Reading a minibinder's interface with LolD

The target is LolD, the ATP-binding protein of the bacterial lipoprotein-releasing system. The site is a largely helical surface that mixes hydrophobic patches with polar and charged side chains.

Target sequence: MNKILLQCDNLCKRYQEGSVQTDVLHNVSFSVGEGEMMAIVGSSGSGKSTLLHLLGGLDTPTSGDVIFNGQPMSKLSSAAKAELRNQKLGFIYQFHHLLPDFTALENVAMPLLIGKKKPAEINSRALEMLKAVGLDHRANHRPSELSGGERQRVAIARALVNNPRLVLADEPTGNLDARNADSIFQLLGELNRLQGTAFLVVTHDLQLAKRMSRQLEMRDGRLTAELSLMGAE

Starting binder, 72 residues: DDDDYDKEMIDMLTAYAIAVARYGKDTYGLFSEEELEEIEKEIDENAEKRDIKKLKKILSGLMTKLRPEIFQ

Predicted complex (target, then binder):
Amino acid sequence: MNKILLQCDNLCKRYQEGSVQTDVLHNVSFSVGEGEMMAIVGSSGSGKSTLLHLLGGLDTPTSGDVIFNGQPMSKLSSAAKAELRNQKLGFIYQFHHLLPDFTALENVAMPLLIGKKKPAEINSRALEMLKAVGLDHRANHRPSELSGGERQRVAIARALVNNPRLVLADEPTGNLDARNADSIFQLLGELNRLQGTAFLVVTHDLQLAKRMSRQLEMRDGRLTAELSLMGAE
Amino acid sequence: DDDDYDKEMIDMLTAYAIAVARYGKDTYGLFSEEELEEIEKEIDENAEKRDIKKLKKILSGLMTKLRPEIFQ
């Protein structure tokens, strides 16, 4: 068993809109090991995206906690969470969130600006990451000049540019054709092998899940394998 | 859903706008300390209002000043 990189214990999330209360996650418990390639499989509405937002510190659980590299997120200030997200985590979303007035290179560079890298390092690292996703020839193009698949690859490059320890991915190839999806998975595998980057992918795509080392199923806000994980330890 | 998408975008735009402003000030002297405080206040106010279009405009304006220094 690899050293635990991320752990969540009895994670619950409830939304309140006026008098209406909706429980989205129900006592979700699992861990991700250092360098692990893991999938959580579930249908639309299963709670997968809500789970990723909690794991990334983008939202706060109703109860339970997320522990990253031994550090409970509930004990971090907002500034410390932001630094954790910038330096240690990468996010790949199905829908890209690219800045329309920025080139591909500039979009990939944004996390490096937060990290206060030197100017020459910002350009070289952002361009290297664009090369890795096959888009160095598009570096000076804006999102409106890119296909949907090309925009997603820019967003993936942005997520990886700070060399995070853990990448959280929500349907990362949902908008990509099969060739580009395969290329992106090859890149993710290379980063895992060479740099030890862990990946947690939430998806409904069984072909994607089969590429991971371990799979859990999420249904109606609950993990199917939570009993076996609890029993093992 | 749509609220999750907007929250993701607002959080990202806020972080990037603050980063560009601070980087421009700290590395290139593009803004005084007083100007930076005013810029950060404007960013926070529009994030609270959830005004995505204004946040994009603020970030784009800041990047216009930084771009020649880094990206040429």

At the start, the binder's first helix runs past target His53 and His97 toward Met110 and Ile114, while its third helix lies against target Asp101, Phe102 and Glu106. All structures here are computed, so every effect on binding is a prediction rather than a measurement. Each mutant is built from and compared with the working design, the best one so far.

1. What does isoleucine in place of Lys7 do in the binder's first helix? Prediction: the change is helpful. Lysine hydrogen-bonds to the backbone of target Leu58, whereas isoleucine only grazes Leu58 and Asp59. However, binder Asp11 now packs against Leu58 and forms a salt bridge with target Arg85, and binder Tyr16 reaches target Pro111. The benefit may therefore come from how the rest of the helix settles. This mutant becomes the working design.

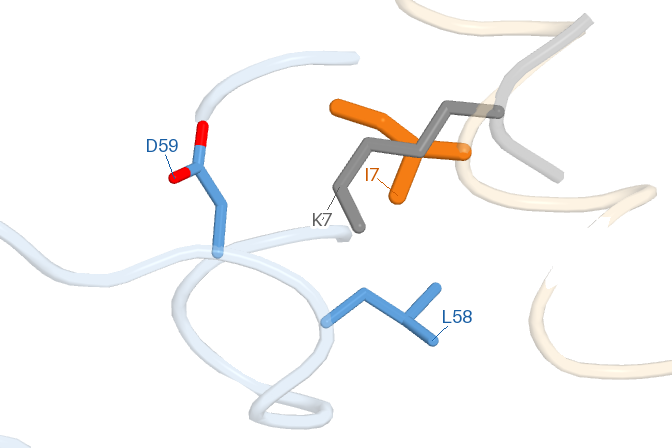
Isoleucine in place of Lys7 beside target Leu58 and Asp59, with the old side chain gray, the new one orange and target residues blue. Throughout, dashed lines are the polar contacts of just the one model drawn; only those that persist from model to model count as bonds in the text.

2. How does the binder fare with leucine in place of Tyr5, glutamate in place of Tyr16 and threonine in place of Arg67? Prediction: the combination is very harmful. Leu5 gives up packing on target Phe95 and His97. Glu16 keeps target Met110 but loses Pro111 and Arg158, and Thr67 touches target Phe102 and Glu106 without arginine's salt bridge. Both helices lose something, so no single change can take the blame.

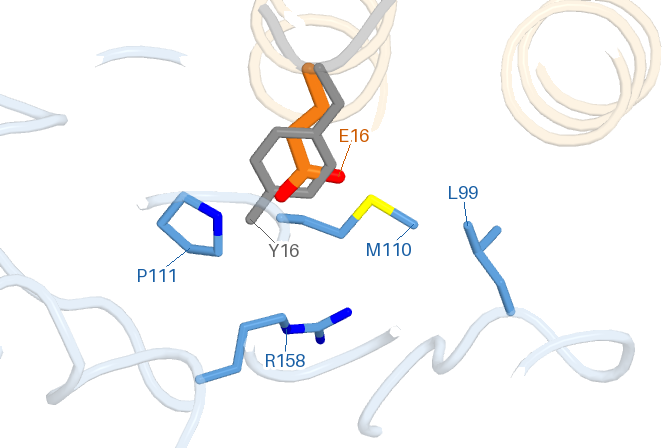
Glutamate in place of Tyr16, with target Leu99, Met110, Pro111 and Arg158.

3. What about lysine in place of Arg67, alone, in the third helix? Prediction: it is harmful. Lysine keeps both the packing and the salt bridge with target Glu106, but hydrogen bonds disappear elsewhere, from binder Ser60 to target Asp101 and from the binder's Ile70 backbone to target Asn123. Arginine's broader charged tip may hold the helix in a way that positive charge alone does not.

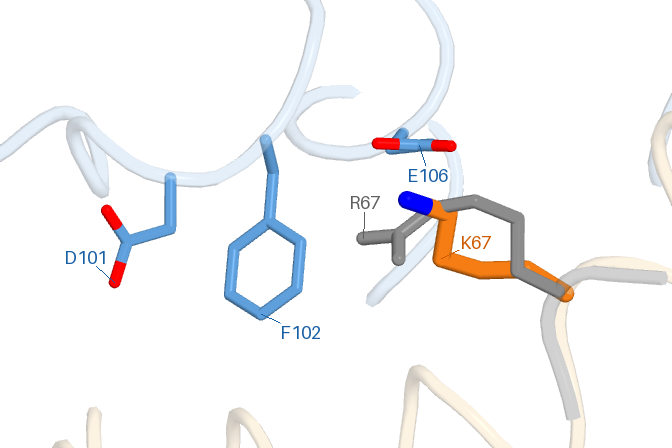
Lysine in place of Arg67, with target Asp101, Phe102 and Glu106.

4. What follows from phenylalanine in place of Ile7, arginine in place of Ile70 and leucine in place of Phe71? Prediction: together they are severely harmful, and the binder has no reliable placement. In the working design, Ile70 rests on target Pro119 and Ile122, and Phe71, in the final loop, on target Glu106 and Ala109. A charge on that hydrophobic patch or the loss of the ring could be costly, but there are no dependable new contacts to check.

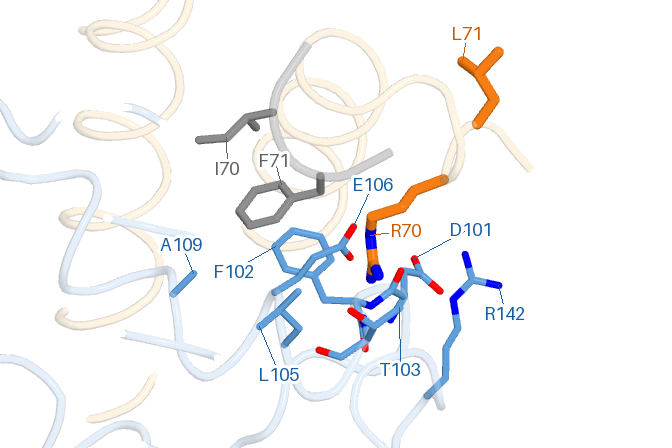
Arginine in place of Ile70 and leucine in place of Phe71, overlaid on the working design's pose near target Leu105, Glu106 and Ala109.

5. Suppose the binder has aspartate in place of Tyr5, histidine in place of Tyr23 and glutamate in place of Ser60: what happens? Prediction: this mutant's changes are strongly harmful. Asp5 makes no lasting contact. His23, in the first helix, keeps target Leu113 but loses Ile122, and its backbone hydrogen-bond partner on the target shifts from Lys117 to Gly115. Glu60 sets a negative charge beside target Asp101, where serine made a hydrogen bond. Repulsion and lost packing plausibly both contribute.

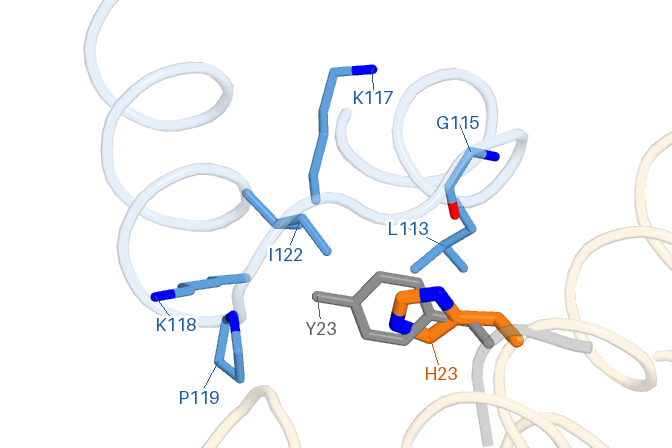
Histidine in place of Tyr23, with target Leu113, Gly115, Lys117 and Ile122.

6. How do tryptophan in place of Tyr16, asparagine in place of Tyr23 and histidine in place of Arg67 play out? Prediction: they are very harmful, and the binder adopts a different pose. Trp16 leaves target Pro111 and Arg158 for a patch including Phe102, Met110 and Leu113. Asn23 lands on target Pro100, and His67 on target His97 and Leu99, without the Glu106 salt bridge. Extensive packing by one large ring does not guarantee a better interface.

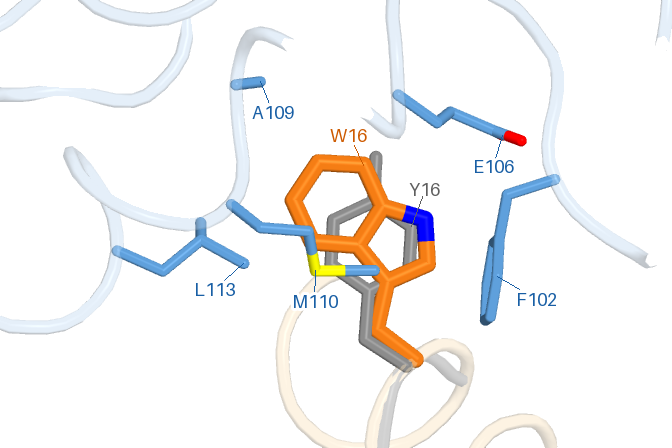
Tryptophan in place of Tyr16, with the working design laid onto the mutant's pose near target Phe102, Glu106, Ala109, Met110 and Leu113.

7. What is the effect of methionine in place of Tyr16, with nothing else changed? Prediction: the change is highly harmful. Methionine still packs on target Met110 and Pro111 but no longer reaches Arg158. Binder Glu8 also loses its hydrogen bond to target His97, and binder Leu59 leaves target Phe102. New contacts with target Tyr93 and Gln94 do not make up the difference. This position seems to need tyrosine's particular shape as well as hydrophobic bulk.

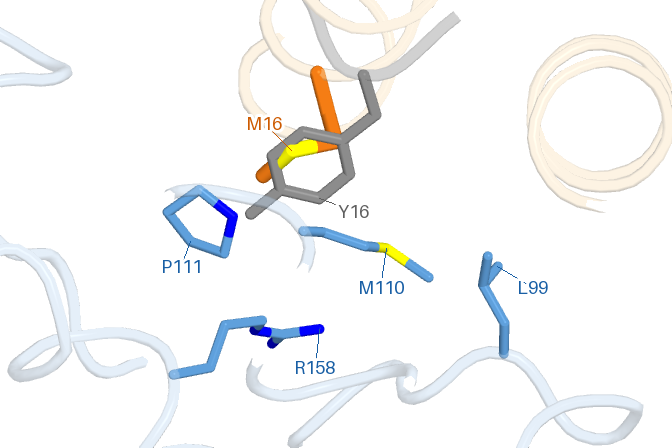
Methionine in place of Tyr16, with target Leu99, Met110, Pro111 and Arg158.

8. What comes of isoleucine in place of Leu13, methionine in place of Ala15 and glutamate in place of Tyr16? Prediction: the set is severely harmful, leaving no trustworthy pose. Binder Leu13 and Ala15 only brush target Leu99 and Ile114, respectively, while Tyr16 is well engaged. Losing its ring is a likely cause, given the methionine result, though the neighboring changes may add to the damage.

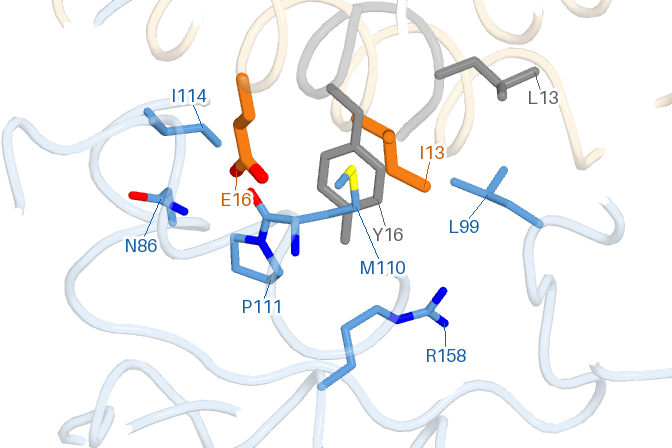
Glutamate in place of Tyr16 and isoleucine in place of Leu13, overlaid on the working design's pose near target Leu99, Met110, Pro111 and Arg158.

9. How does the first helix respond to aspartate in place of Tyr5, aspartate in place of Ile7 and alanine in place of Asp11? Prediction: these changes are very harmful. Asp5 barely reaches target Phe95 and loses His97, while Asp7 and Ala11 make no persistent contact. The packing of binder Asp11 on target Leu58 and its salt bridge to Arg85 are both gone, so this end of the helix probably loses much of its grip.

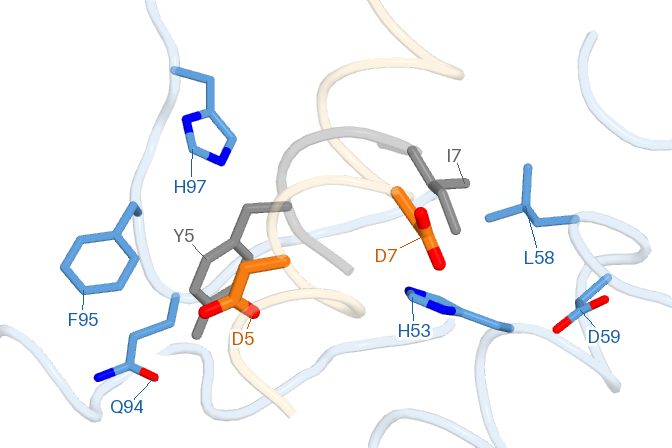
Aspartate in place of both Tyr5 and Ile7, with target His53, Leu58, Asp59, Phe95 and His97.

10. What does arginine in place of Glu8 do in the first helix? Prediction: it is strongly harmful. Arginine packs against target Leu52, His53, Leu58 and Tyr93 and forms a salt bridge with Asp170. Yet glutamate's hydrogen bonds to target His53 and His97 vanish, and binder Met12 leaves His97. Accepting hydrogen bonds from the histidines appears to matter more than pairing with the nearby acid.

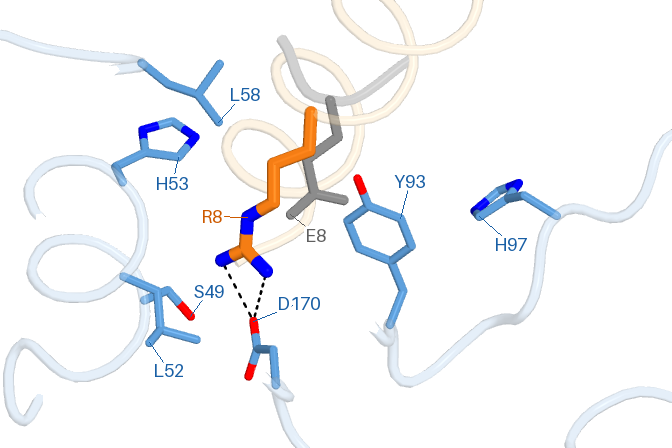
Arginine in place of Glu8, with target Leu52, His53, Leu58, Tyr93, His97 and Asp170.

11. What results from arginine in place of Ile7, isoleucine in place of Val20 and tyrosine in place of Phe71? Prediction: the combination is severely harmful, and no convincing pose emerges. Binder Ile7 and Val20 touch the target only lightly, and Phe71 packs on target Glu106 and Ala109. Each replacement is larger, so crowding is possible, but the contacts do not reveal the cause.

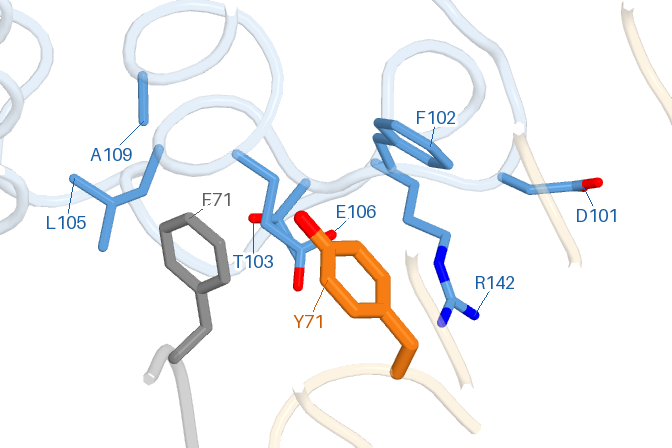
Tyrosine in place of Phe71, overlaid on the working design's pose near target Leu105, Glu106 and Ala109.

12. And histidine in place of Met9, in the first helix? Prediction: the change is harmless but brings no clear gain. Histidine packs on target His97 just as methionine does, which suggests that either side chain can supply this contact. The working design keeps Met9.

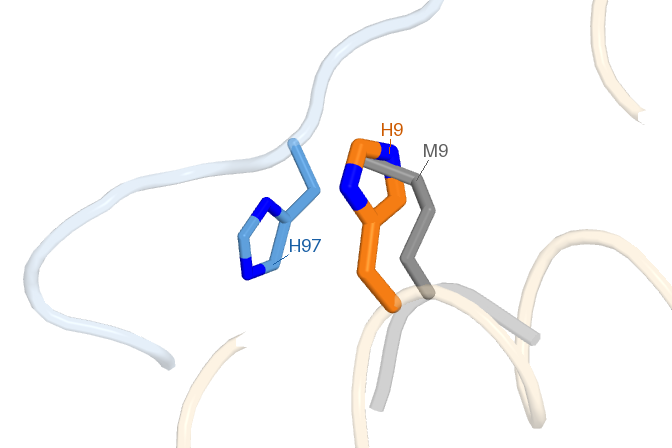
Histidine in place of Met9, with target His97.

13. How does the third helix respond to tyrosine in place of Lys56, lysine in place of Ser60 and leucine in place of Ile70? Prediction: the combination is helpful. Where Lys56 had no stable contact, Tyr56 packs along target Leu99, Pro100 and Asp101 and hydrogen-bonds to the backbone and side chain of Asp101. Lys60 replaces serine's hydrogen bond to that acid with a salt bridge. Leu70 loses target Ile122 but keeps Pro119 and the backbone hydrogen bond to Asn123, and binder Thr27 joins it on Pro119. Closer engagement of Asp101 is a plausible explanation, although no change is tested alone. All three enter the working design.

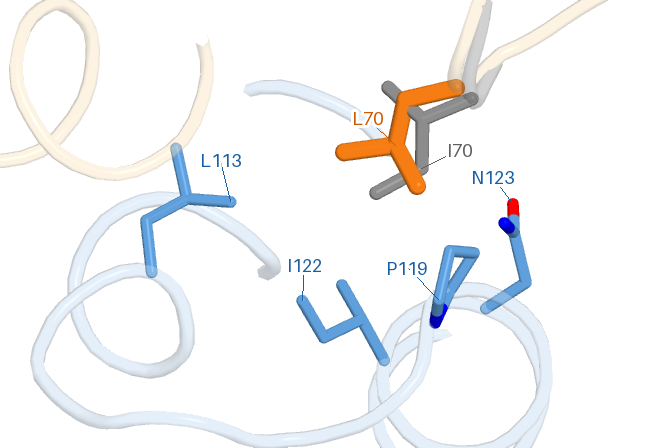
Leucine in place of Ile70, with target Leu113, Pro119, Ile122 and Asn123.

14. What happens with serine in place of Asp4, near the start of the first helix? Prediction: this is harmless, with essentially the same result as the working design. Aspartate packs on target His53, while serine only skims Ser49 and His53, so that edge contact probably contributes little. Asp4 stays.

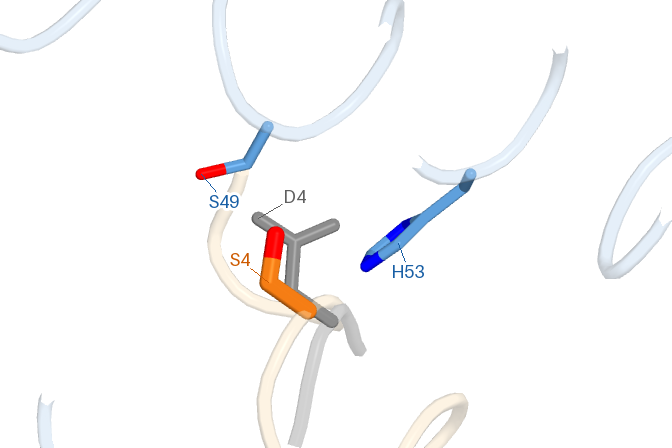
Serine in place of Asp4, with target Ser49 and His53.

15. What do lysine in place of Tyr16, phenylalanine in place of Tyr56 and alanine in place of Leu59 do? Prediction: they are very harmful, and the binder cannot be placed with confidence. Lys16 would bring a positive charge near target Arg158, Phe56 lacks tyrosine's hydrogen-bonding hydroxyl, and Ala59 is probably too short to cover target Leu99 and Phe102 as leucine does. Any of these could contribute.

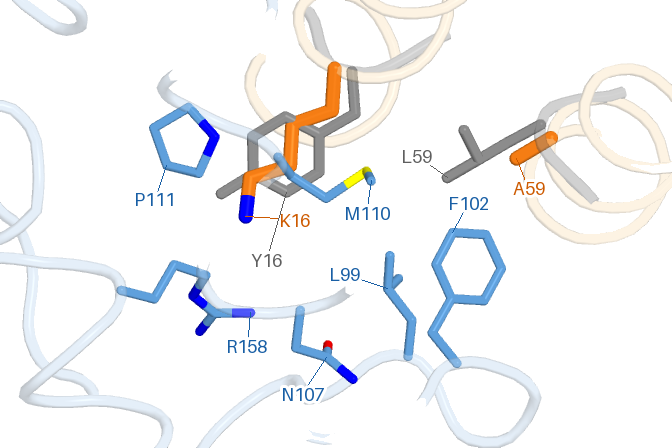
Lysine in place of Tyr16 and alanine in place of Leu59, overlaid on the working design's pose near target Leu99, Phe102, Met110 and Arg158.

16. What about aspartate in place of Glu8, valine in place of Ala19 and glutamate in place of Tyr56? Prediction: the set is severely harmful, again with no credible pose. The shorter Asp8 may fall short of target His53 and His97. Val19 adds bulk where alanine fits against target Leu113 and Ile114, and Glu56 would face the like charge of target Asp101. These explanations remain conjecture.

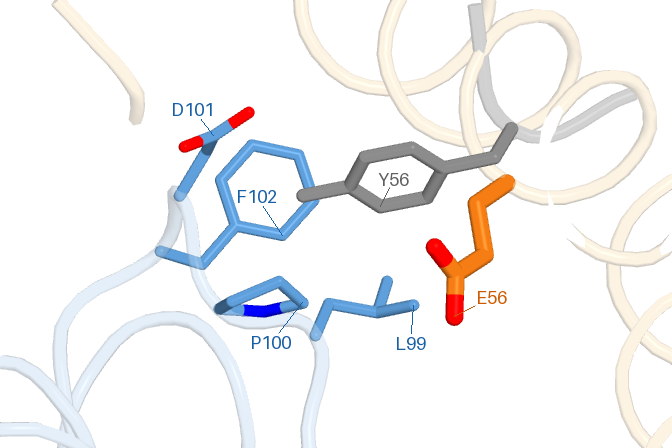
Glutamate in place of Tyr56, with target Leu99, Pro100, Asp101 and Phe102.

17. How does the binder fare with tyrosine in place of Glu8, glycine in place of Asp11 and serine in place of Met63? Prediction: the changes are highly harmful. Tyr8 packs on target Phe91, Tyr93 and His97 but makes neither histidine hydrogen bond. Gly11 loses target Leu58 and the Arg85 salt bridge. Ser63, in the third helix, keeps target Phe102 but loses Glu106 and Met110. The new aromatic packing apparently cannot offset these losses.

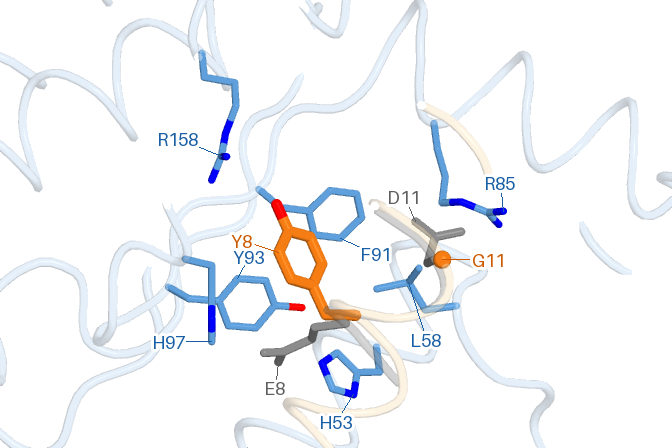
Tyrosine in place of Glu8 and glycine in place of Asp11, with target His53, Arg85, Phe91, Tyr93 and His97.

The best design overall is mutant 13, which carries Ile7, Tyr56, Lys60 and Leu70. It is predicted to be a large improvement on the start, with a confidently modeled interface.

Final sequence: DDDDYDIEMIDMLTAYAIAVARYGKDTYGLFSEEELEEIEKEIDENAEKRDIKKLYKILKGLMTKLRPELFQ

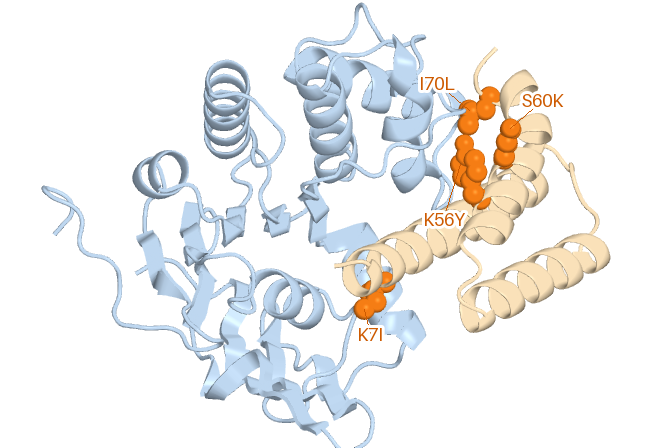
The whole final complex, with the target pale blue, the binder pale orange and the side chains that differ from the start as orange spheres.

What does LolD want from this binder? On the first helix, the predictions favor glutamate at 8 to hydrogen-bond with target His53 and His97, and tyrosine at 16 against target Met110, Pro111 and Arg158. On the third, they favor arginine over lysine at 67, facing target Glu106. Single changes support each of these choices, as well as isoleucine over lysine at 7. Binder positions 4 and 9 tolerate the replacements tried.

With less certainty, because the evidence comes from combined changes, the predictions favor Tyr56 and Lys60 around target Asp101, and Asp11 paired with target Arg85. They also favor keeping the binder's aromatic and hydrophobic cover: Tyr5 on target His97, Tyr23 on Leu113 and Ile122, Leu59 and Met63 on Phe102, Leu70 on Pro119, and Phe71 on Ala109. They argue against placing acids beside target Asp101, shrinking the packing side chains, or trading the histidine hydrogen bonds for a bulkier residue that merely touches more of the target.